Point mutations in an antibody Fv modelled against TsaE

The binder covers a surface of the target in which acidic helical segments lie beside a pair of strands and several loops, with nonpolar side chains set among the charges. The target is the tRNA threonylcarbamoyladenosine biosynthesis protein TsaE from a Chloroflexota bacterium, and the binder is an antibody Fv. All structures and effects on binding described here are estimates from structure prediction, and none has been measured.

Target sequence: MGTVHLEITTHSPEQTQEVGSSLGKLARIGDSIFLIGNLGAGKTCFTQGFAWGTGFDGYASSPSFVLVKEYDGRLKVYHIDFYRLDNIEEISELGIDDMMEEGVCVIEWADKAFDSLPQEHLLISFEHLAENERCLRFEPNGNRYQYITDKMREKWNSQ

Starting design: VH: QVQLVESGPALVKPTQTLTLTCSFSGFSGLFRYVSVSWIRQPPGKALEWLALIRFRDKKSYSSSLKTRLTISKDTSKSQVVLTMTNMDPVDTATYYCARNKHKPKYRASFFGLWGRGTLVTVSS VL: QPVLTQPPSASGTPGQRVTISCSGSSSDLGRYGVSWYQQVPGTAPKLLIYGNNQRPSGVPDRFSGSKSATSASLAISGLQSEDEADYYCAARGSNRERIYVFGGGTKLTVL

Backbone model:
Amino acid sequence: MGTVHLEITTHSPEQTQEVGSSLGKLARIGDSIFLIGNLGAGKTCFTQGFAWGTGFDGYASSPSFVLVKEYDGRLKVYHIDFYRLDNIEEISELGIDDMMEEGVCVIEWADKAFDSLPQEHLLISFEHLAENERCLRFEPNGNRYQYITDKMREKWNSQ
Amino acid sequence: QVQLVESGPALVKPTQTLTLTCSFSGFSGLFRYVSVSWIRQPPGKALEWLALIRFRDKKSYSSSLKTRLTISKDTSKSQVVLTMTNMDPVDTATYYCARNKHKPKYRASFFGLWGRGTLVTVSS
Amino acid sequence: QPVLTQPPSASGTPGQRVTISCSGSSSDLGRYGVSWYQQVPGTAPKLLIYGNNQRPSGVPDRFSGSKSATSASLAISGLQSEDEADYYCAARGSNRERIYVFGGGTKLTVL
């Protein structure tokens, strides 16, 4: 079994949010979504769409100063950002397994702490192509995430 | 450098209520998300887990002591408080607070940092 | 109710390898990783092993752990006199109530 991936190119912030919303509609309690990529590559924009896709009707923003923000959709969304994390041992304080009992975790800059995060997850890599273009690469790790990626491919494959 | 310090030591009479405070010093993280357990050890005897408080004030208690225990967290003071009612001489023990730490990769939840402990003596 | 059983004592001579067992039901040991603690008399416990076999920074590599469905083991190779202490295993129960349990402890004597 190799890693199956999906690439989606978006041509606006609104389209990046729509991709996020499609994934948020599929989310179930216990899902772990890892977002990696440079600053400005669309991770928080995607997360806003994801939160809306779960039914959250508010505004999402980067939690980088507070580490964790919570959004109330049909399930709890834990929006986590490791960008400013200097001490990786602090991840052990968050109890991410506890968060997964109540909702989903969306983790920006997850590559800073892969060893402290769940082995099964959906990894989404963000690449800045141009001012209004982003490439989102989906890499599922585990059967649940392969299923989600297949559902996303069905919707977005014509892209 | 994070340290946990239990209040006390304490001398308590039978039937009285014990209140213990675990204070964090040197902590710079998000205390709201920190999980803390209380654990006791009667002299010469084994460790006994008592209670846990975790994020969103979720709580767990030892089944045998559940009706006597209350745990709470004061994030503004970086403190966790244990209350134990109807104390008896058999409750004489060293009481520890400890941080629960989590490593999801290894499906591990463990007591990563311990206070020095505080002696609680229950006698008439 | 979760129960973890340890032998009450163990012994060895300097340089030997000693193992300490921790037995429980598969539900008590099966879902979450076992941790091990060293307690020198008069001091607080210290973490030696988490997640069945992971050593935190600062713990010598002569301490190692393993687990099967109903048993976990702590091994100490190259036994030293400062290893004389009490050793406890701990586990989280598999239910949603987050109940933790310690084994009864093993007093290790270095002869």
């Amino acid at each position: 079994m190799g890693t199956v991936h999906l690439e989606i190119t978006t041509h606006s912030p609104e389209q990046t949010q729509e991709v996020g919303s499609s994934l948020g509609k599929l989310a179930r309690i216990g899902d772990s979504i890892f977002l990696i990529g440079n600053l400005g590559a669309g991770k928080t924009c995607f997360t806003q769409g994801f939160a809306w896709g779960t039914g959250f009707d508010g505004y999402a923003s980067s939690p980088s100063f507070v580490l964790v923000k919570e959004y109330d959709g049909r399930l709890k969304v834990y929006h986590i950002d490791f960008y400013r994390l200097d001490n990786i041992e602090e991840i052990s304080e968050l109890g991410i397994d506890d968060m997964m009992e109540e909702g989903v975790c969306v983790i920006e800059w997850a590559d800073k702490a892969f060893d402290s995060l769940p082995q099964e997850h959906l990894l989404i890599s963000f690449e800045h192509l141009a001012e209004n273009e982003r490439c989102l690469r989906f890499e599922p790790n585990g059967n649940r995430y392969q299923y989600i990626t297949d559902k996303m491919r069905e919707k977005w494959n014509s892209q | 450098q994070v340290q946990l310090v239990e209040s006390g030591p304490a001398l308590v009479k039978p039937t009285q209520t014990l209140t213990l405070t675990c204070s964090f010093s040197g902590f710079s993280g998000l205390f709201r998300y920190v999980s803390v357990s209380w654990i006791r050890q009667p002299p010469g005897k084994a460790l006994e887990w008592l209670a846990l408080i975790r994020f969103r004030d979720k709580k767990s208690y030892s089944s045998s002591l559940k009706t006597r225990l209350t745990i709470s967290k004061d994030t503004s003071k970086s403190q966790v408080v244990l209350t134990m009612t109807n104390m008896d001489p058999v409750d004489t023990a060293t009481y520890y607070c400890a941080r629960n730490k989590h490593k999801p990769k290894y499906r591990a939840s463990f007591f990563g940092l311990w206070g020095r402990g505080t002696l609680v003596t229950v006698s008439s | 109710q979760p129960v973890l059983t340890q032998p009450p004592s163990a012994s060895g001579t300097p340089g030997q390898r000693v193992t300490i067992s921790c037995s429980g039901s598969s539900s008590d040991l099966g879902r979450y990783g076992v941790s091990w603690y060293q307690q020198v008399p008069g001091t607080a416990p210290k973490l030696l092993i988490y997640g069945n076999n992971q050593r935190p920074s600062g713990v010598p590599d002569r301490f190692s752990g393993s687990k099967s469905a109903t048993s976990a083991s702590l091994a100490i190779s190259g036994l030293q006199s400062e290893d004389e202490a009490d050793y406890y295993c701990a586990a989280r129960g598999s239910n949603r109530e987050r109940i933790y349990v310690f084994g009864g402890g093993t007093k290790l004597t270095v002869l």

Residues are numbered sequentially along each chain, not by an antibody numbering scheme. In the starting model, the three heavy-chain CDR loops make most of the contacts, while light-chain Arg92 and Arg98 add salt bridges to acidic target residues. Each round makes one mutation in the current lead, which at first is the starting design.

Round 1 tests heavy-chain Tyr33Met, and this form of the binder is predicted to grip the target less tightly. In the lead, this CDR-H1 tyrosine packs against target Val68, Leu94 and Met99 and hydrogen-bonds to target Glu70. The variant cannot be placed on the target with confidence, so its contacts are unknown. Methionine is nonpolar but has neither a flat ring nor a hydroxyl, and the site plausibly uses both. The mutation is dropped.

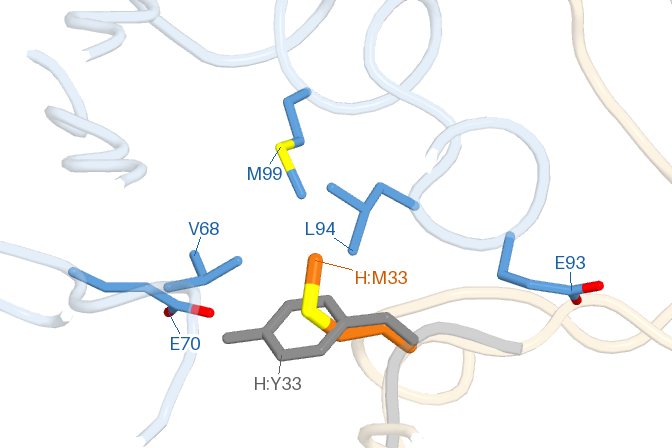
Heavy-chain Tyr33Met overlaid on the earlier pose near target Val68, Glu70, Leu94 and Met99, with the old side chain in gray, the new one in orange and target residues in blue. These views use one predicted model apiece and draw its polar contacts as dashes; the text follows the consensus of the predictions, so the two can differ.

In round 2, the heavy-chain Lys58Leu substitution is expected to reduce affinity for the target. The CDR-H2 lysine lies against target Glu102 and forms a salt bridge with it. No reliable pose emerges for the variant. A likely cause is that leucine offers the carboxylate neither a charge nor a hydrogen-bond donor. The starting design remains the lead.

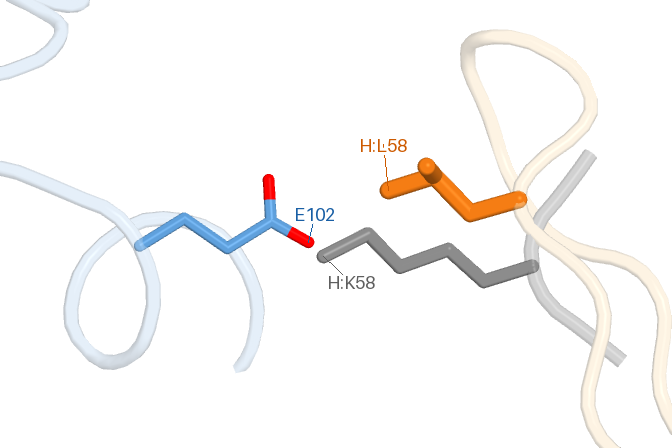
Heavy-chain Lys58Leu beside target Glu102.

For the heavy-chain Phe55Leu variant of round 3, the interface is predicted to bind better. Leucine keeps the packing that phenylalanine makes from CDR-H2 against target Tyr78, Asp98 and Met99. The gains come in CDR-H1, where heavy-chain Tyr33 adds packing on target Tyr78 and a backbone hydrogen bond with target Gly95, and heavy-chain Val34 meets target Glu93. The smaller side chain may cover the same patch while letting the neighboring loop settle closer. This variant becomes the current lead.

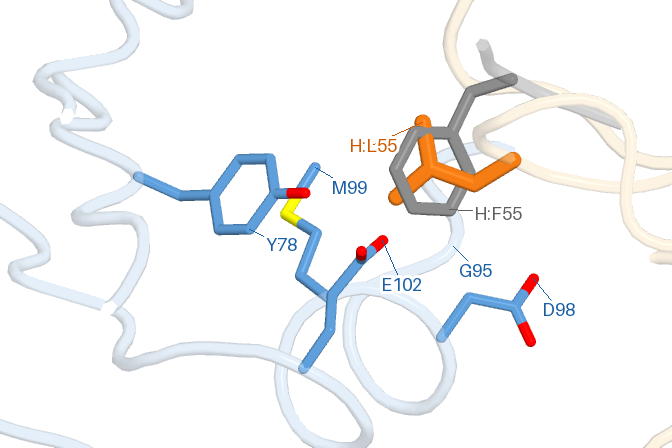
Heavy-chain Phe55Leu with target Tyr78, Asp98 and Met99.

Round 4 tests heavy-chain Leu55Asp, which according to the structural model decreases binding to the target. Aspartate gives up the packing on target Tyr78, Asp98 and Met99 and lies close to the like charge of target Glu70. The binder shifts, and heavy-chain Arg32 and Tyr33 lose their polar bonds to that glutamate. New salt bridges from heavy-chain Arg54 and Arg56 apparently do not compensate. Small size alone is therefore unlikely to suit this position, which seems to need a nonpolar group as well. Leucine is retained.

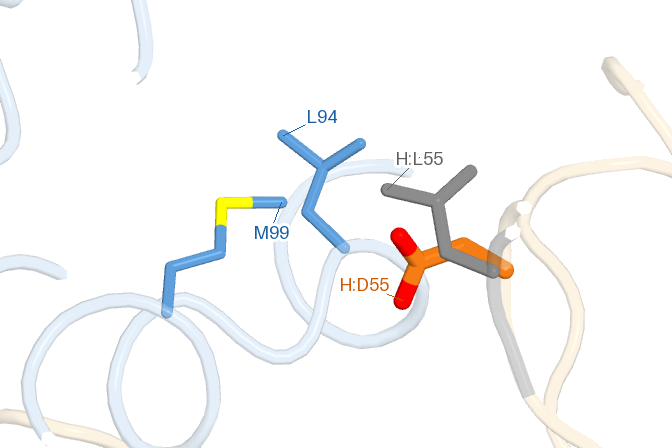
Heavy-chain Leu55Asp near target Leu94 and Met99, with the earlier binder overlaid on the new pose.

Heavy-chain Lys105Asp, in round 5, probably leaves the binder binding the target far less tightly. The CDR-H3 lysine packs against target Asp115 and Gln119 and forms a salt bridge with the aspartate. The model finds no dependable placement for the variant. Reversing the charge would turn that attraction into repulsion, which could account for the large loss. The mutation is not kept.

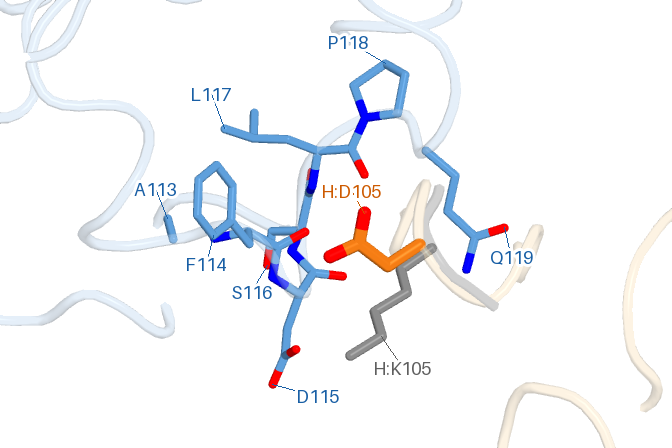
Heavy-chain Lys105Asp overlaid on the earlier pose near target Asp115 and Gln119.

In round 6, the complex between the target and the heavy-chain Val34Ala variant is predicted to be about as tight as that of the current lead. Valine packs on target Glu93 from CDR-H1, whereas alanine only grazes it. The adjacent heavy-chain Tyr33 gains packing on target Leu94 but loses its packing on target Glu70 and Tyr78 and its backbone bond with target Gly95. These contacts seem able to rearrange at little net cost. The lead keeps valine.

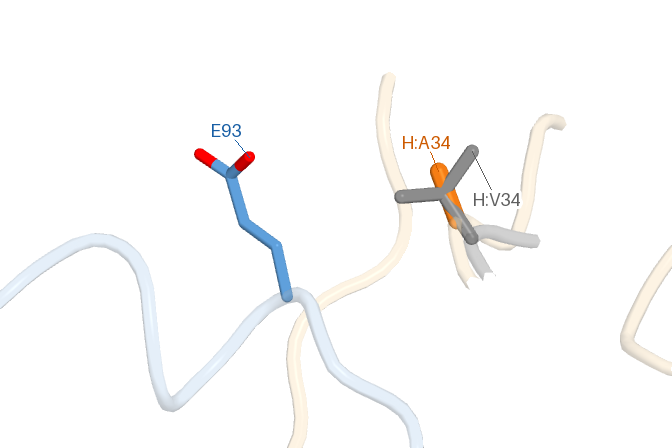
Heavy-chain Val34Ala beside target Glu93.

Round 7 introduces heavy-chain Leu30Lys, a form of the binder expected to grip the target much less tightly. In the lead, this CDR-H1 leucine rests on target Leu67 and Leu94. The variant has no well-defined pose. Although the surrounding surface is acidic, this patch is hydrocarbon, and a lysine would probably have to shed water there without finding a partner for its charge. The mutation is dropped.

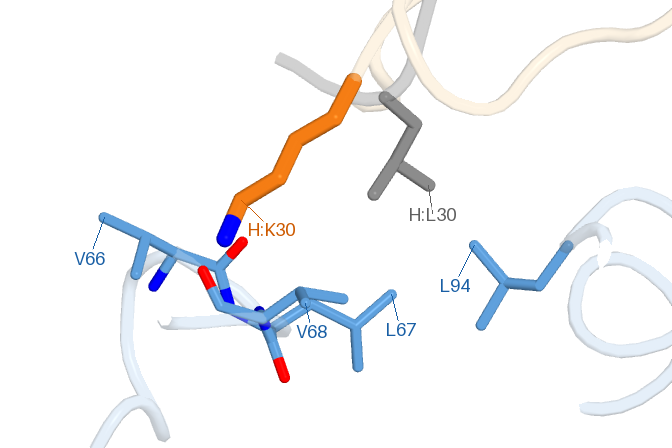
Heavy-chain Leu30Lys overlaid on the earlier pose near target Val66, Leu67, Val68 and Leu94.

The heavy-chain His102Phe substitution of round 8 is predicted to enhance affinity for the target. Both rings pack against target Asp97 from CDR-H3, but the backbone hydrogen bond that histidine makes with target Ser92 is lost. Heavy-chain Pro104 gains packing on target Ile96, and heavy-chain Tyr33 on target Leu94, while the CDR-H1 contacts gained in round 3 disappear. This mixed exchange does not clearly explain the result, though a less polar ring may be easier to bury. The variant, which also carries Phe55Leu, becomes the current lead.

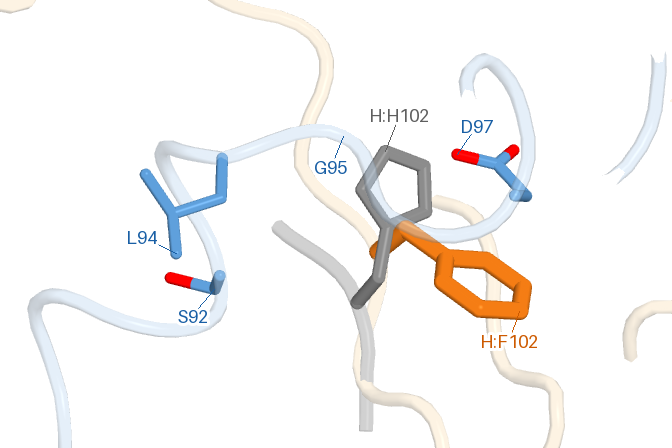
Heavy-chain His102Phe with target Ser92, Gly95 and Asp97.

For the heavy-chain Pro104Phe variant of round 9, the modelled interface binds better. Proline, in CDR-H3, touches target Ile91, Ile96, Leu117 and Pro118. Phenylalanine keeps all of these except Ile91 and extends to target Asp97, Met100 and Ser116, and its backbone hydrogen-bonds with that of target Asp115. Heavy-chain Phe102 recovers the backbone bond with target Ser92, and heavy-chain Tyr33 and Val34 again pack on target Tyr78 and Glu93, respectively. The large ring appears to fill a mostly nonpolar pocket that proline only partly occupies. The mutation joins Phe55Leu and His102Phe in the current lead.

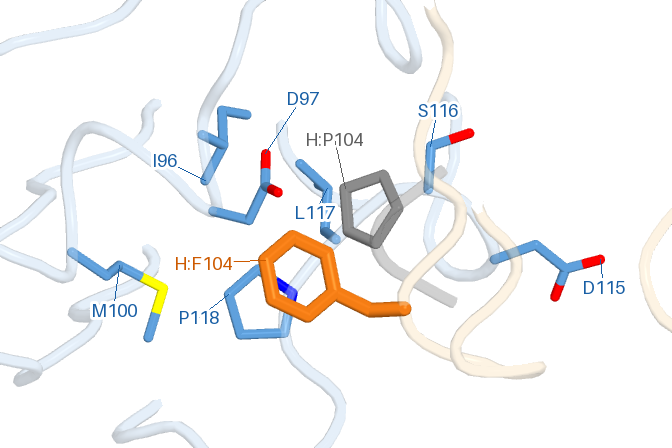
Heavy-chain Pro104Phe among target Ile96, Met100, Asp115, Leu117 and Pro118.

Round 10 tests heavy-chain Arg99Pro, which in the structural model leaves binding essentially unaffected. The CDR-H3 arginine packs on target Glu93 and forms a salt bridge with it, while proline hardly reaches it. Heavy-chain Phe27 takes up packing on that glutamate as heavy-chain Val34 lets go, and heavy-chain Tyr33 regains its backbone bond with target Gly95. Either these gains offset the lost salt bridge or the bridge contributes little. Arginine stays in the lead.

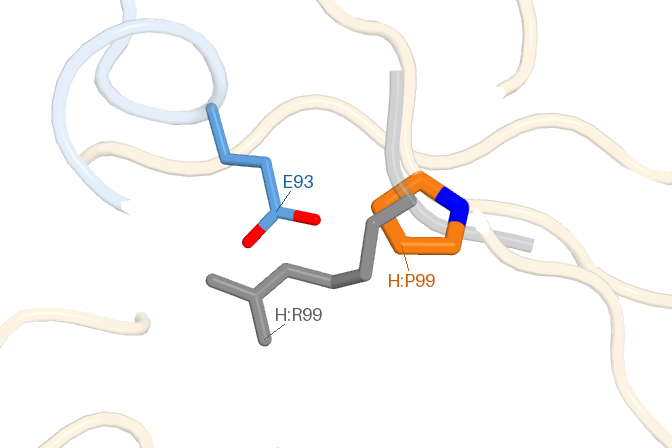
Heavy-chain Arg99Pro beside target Glu93.

Heavy-chain Leu113Phe, in round 11, probably leaves the binder binding the target about as tightly. The leucine, in CDR-H3, only brushes target Glu93, and phenylalanine makes no consistent contact with the target. Heavy-chain Lys101 gains a salt bridge to that glutamate without evident benefit. The position seems too peripheral for a larger side chain to help, and the lead is unchanged.

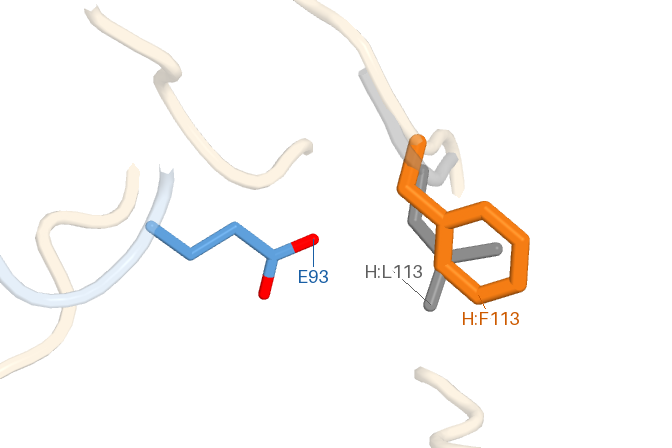
Heavy-chain Leu113Phe near target Glu93.

In round 12, the complex with the heavy-chain Phe104Leu variant is predicted to be far weaker than that of the current lead. Leucine still packs on target Ile96, Asp97, Leu117 and Pro118 but no longer touches target Met100 or Ser116. Both it and heavy-chain Lys105 lose their backbone hydrogen bonds with target Asp115. Added contacts from heavy-chain Lys58 and Lys101 apparently cannot make up the difference. Nonpolar character alone seems insufficient in this pocket, and phenylalanine is retained.

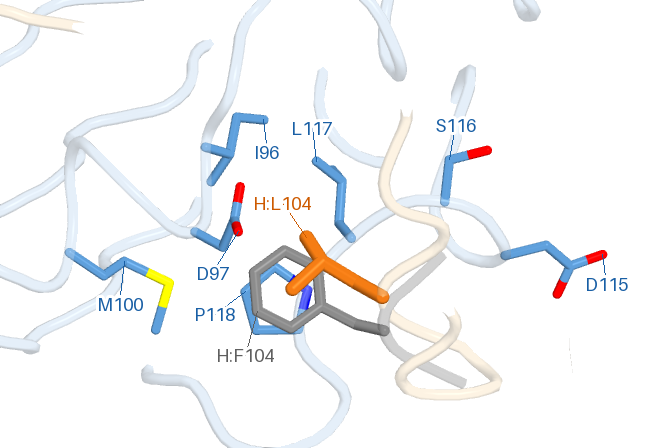
Heavy-chain Phe104Leu among target Ile96, Met100, Asp115, Ser116 and Pro118.

Round 13 tests heavy-chain Phe104His, and this form of the binder is expected to grip the target much less tightly. Histidine preserves most of the packing, including that on target Ser116, but loses the contact with target Met100 and the backbone bond with target Asp115. Heavy-chain Lys101 again gains a salt bridge to target Glu93. Proline, leucine and histidine all lack the same links to Met100 and the Asp115 backbone, which suggests that the pocket needs a ring both large and nonpolar. The mutation is not kept.

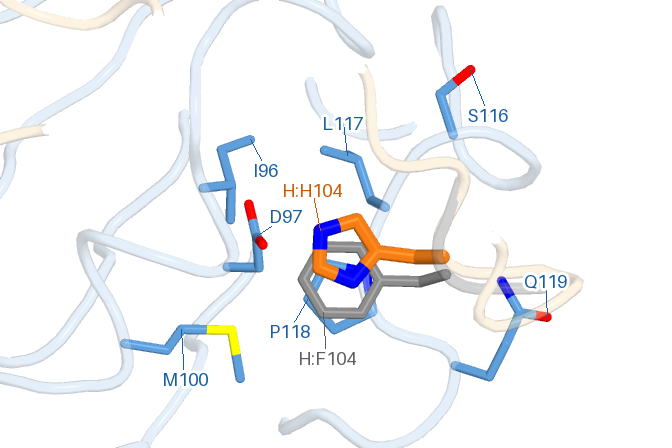
Heavy-chain Phe104His among target Ile96, Met100, Ser116, Leu117 and Pro118.

The heavy-chain Arg32Lys substitution of round 14 is predicted to be about neutral for affinity. Lysine forms the same salt bridge from CDR-H1 to target Glu70 as arginine does, so either basic side chain appears to serve. The lead keeps arginine.

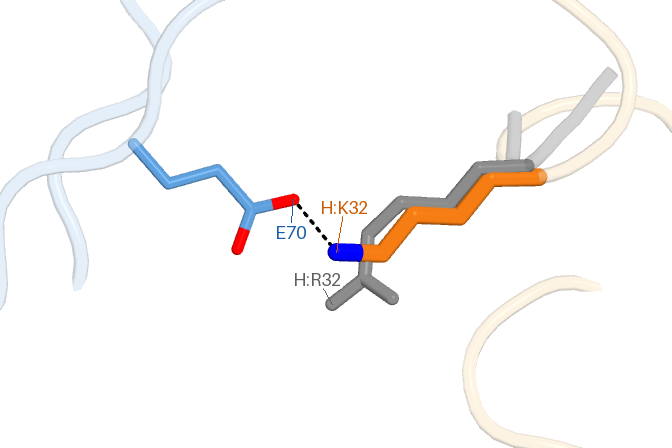
Heavy-chain Arg32Lys beside target Glu70.

For the heavy-chain Gly29Gln variant of round 15, the modelled interface binds much as before. Glycine scarcely touches target Val66, whereas glutamine packs against it from CDR-H1. A flexible polar side chain lying on this loop valine presumably buries too little surface to matter. The mutation is not carried forward.

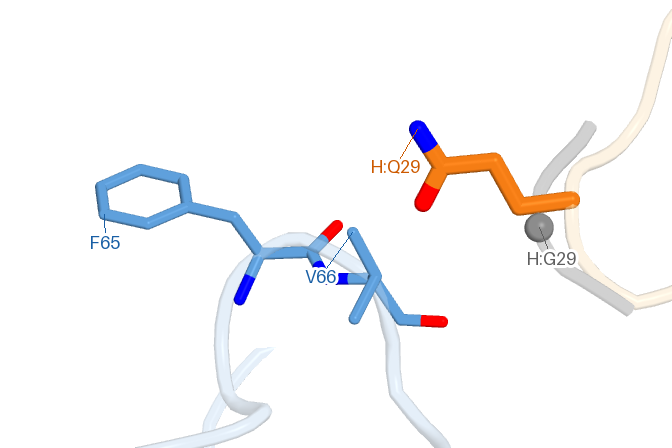
Heavy-chain Gly29Gln near target Phe65 and Val66.

Round 16 tests heavy-chain Arg56His, which according to the structural model leaves binding roughly unchanged. The CDR-H2 arginine packs on target Glu102 and forms a salt bridge with it, but also sits near the like charge of target Lys76. Histidine keeps the packing, loses both the attraction and the repulsion, and hydrogen-bonds to target Tyr78. These effects plausibly cancel, and the lead is unchanged.

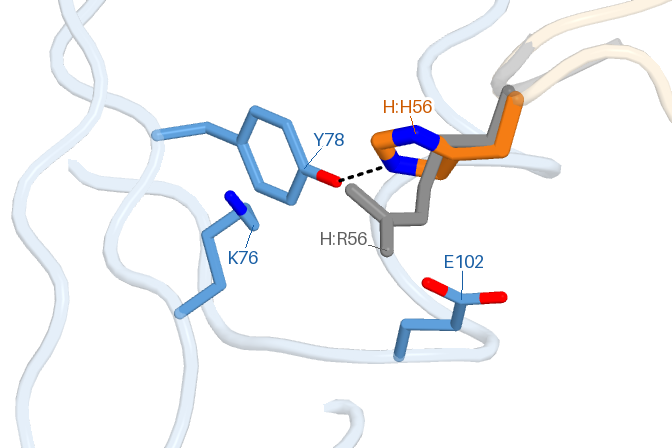
Heavy-chain Arg56His with target Lys76, Tyr78 and Glu102.

The best design overall is the lead from round 9, carrying heavy-chain Phe55Leu, His102Phe and Pro104Phe. It is predicted to bind far better than the starting design, and its interface is modelled with confidence.

Final design: VH: QVQLVESGPALVKPTQTLTLTCSFSGFSGLFRYVSVSWIRQPPGKALEWLALIRLRDKKSYSSSLKTRLTISKDTSKSQVVLTMTNMDPVDTATYYCARNKFKFKYRASFFGLWGRGTLVTVSS VL: QPVLTQPPSASGTPGQRVTISCSGSSSDLGRYGVSWYQQVPGTAPKLLIYGNNQRPSGVPDRFSGSKSATSASLAISGLQSEDEADYYCAARGSNRERIYVFGGGTKLTVL

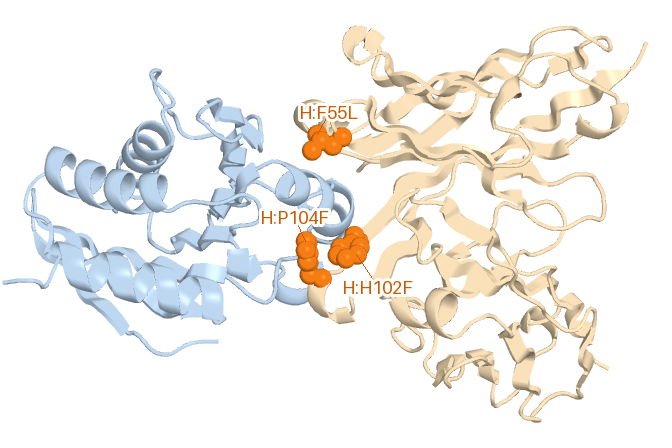
The whole final complex, with the target in pale blue, the binder in pale orange and the side chains that differ from the start as orange spheres.

The predictions favor a binder that fits nonpolar side chains closely to the target's hydrophobic patches. Heavy-chain position 104 does best with phenylalanine in the pocket formed by target Ile96, Met100, Leu117 and Pro118, and phenylalanine is also preferred to histidine at heavy-chain 102, against target Asp97. Heavy-chain Leu30 suits target Leu67 and Leu94, and leucine at heavy-chain 55 suits target Tyr78 and Met99. Between these patches, heavy-chain Tyr33 combines ring packing with a hydrogen bond to target Glu70.

Around this core, the models favor positive charges facing the target's carboxylates, notably heavy-chain Lys105 at target Asp115 and heavy-chain Lys58 near target Glu101 and Glu102. Arginine or lysine serves at heavy-chain 32, and light-chain Arg98, which was not varied, pairs with target Asp97, Asp98 and Glu101. Heavy-chain positions 29, 34, 56, 99 and 113 tolerate the replacements tried, with no predicted gain. The changes to avoid are charges on the nonpolar patches, acidic residues facing the target's own, loss of heavy-chain Tyr33 or Lys58, and smaller or more polar side chains at heavy-chain 104.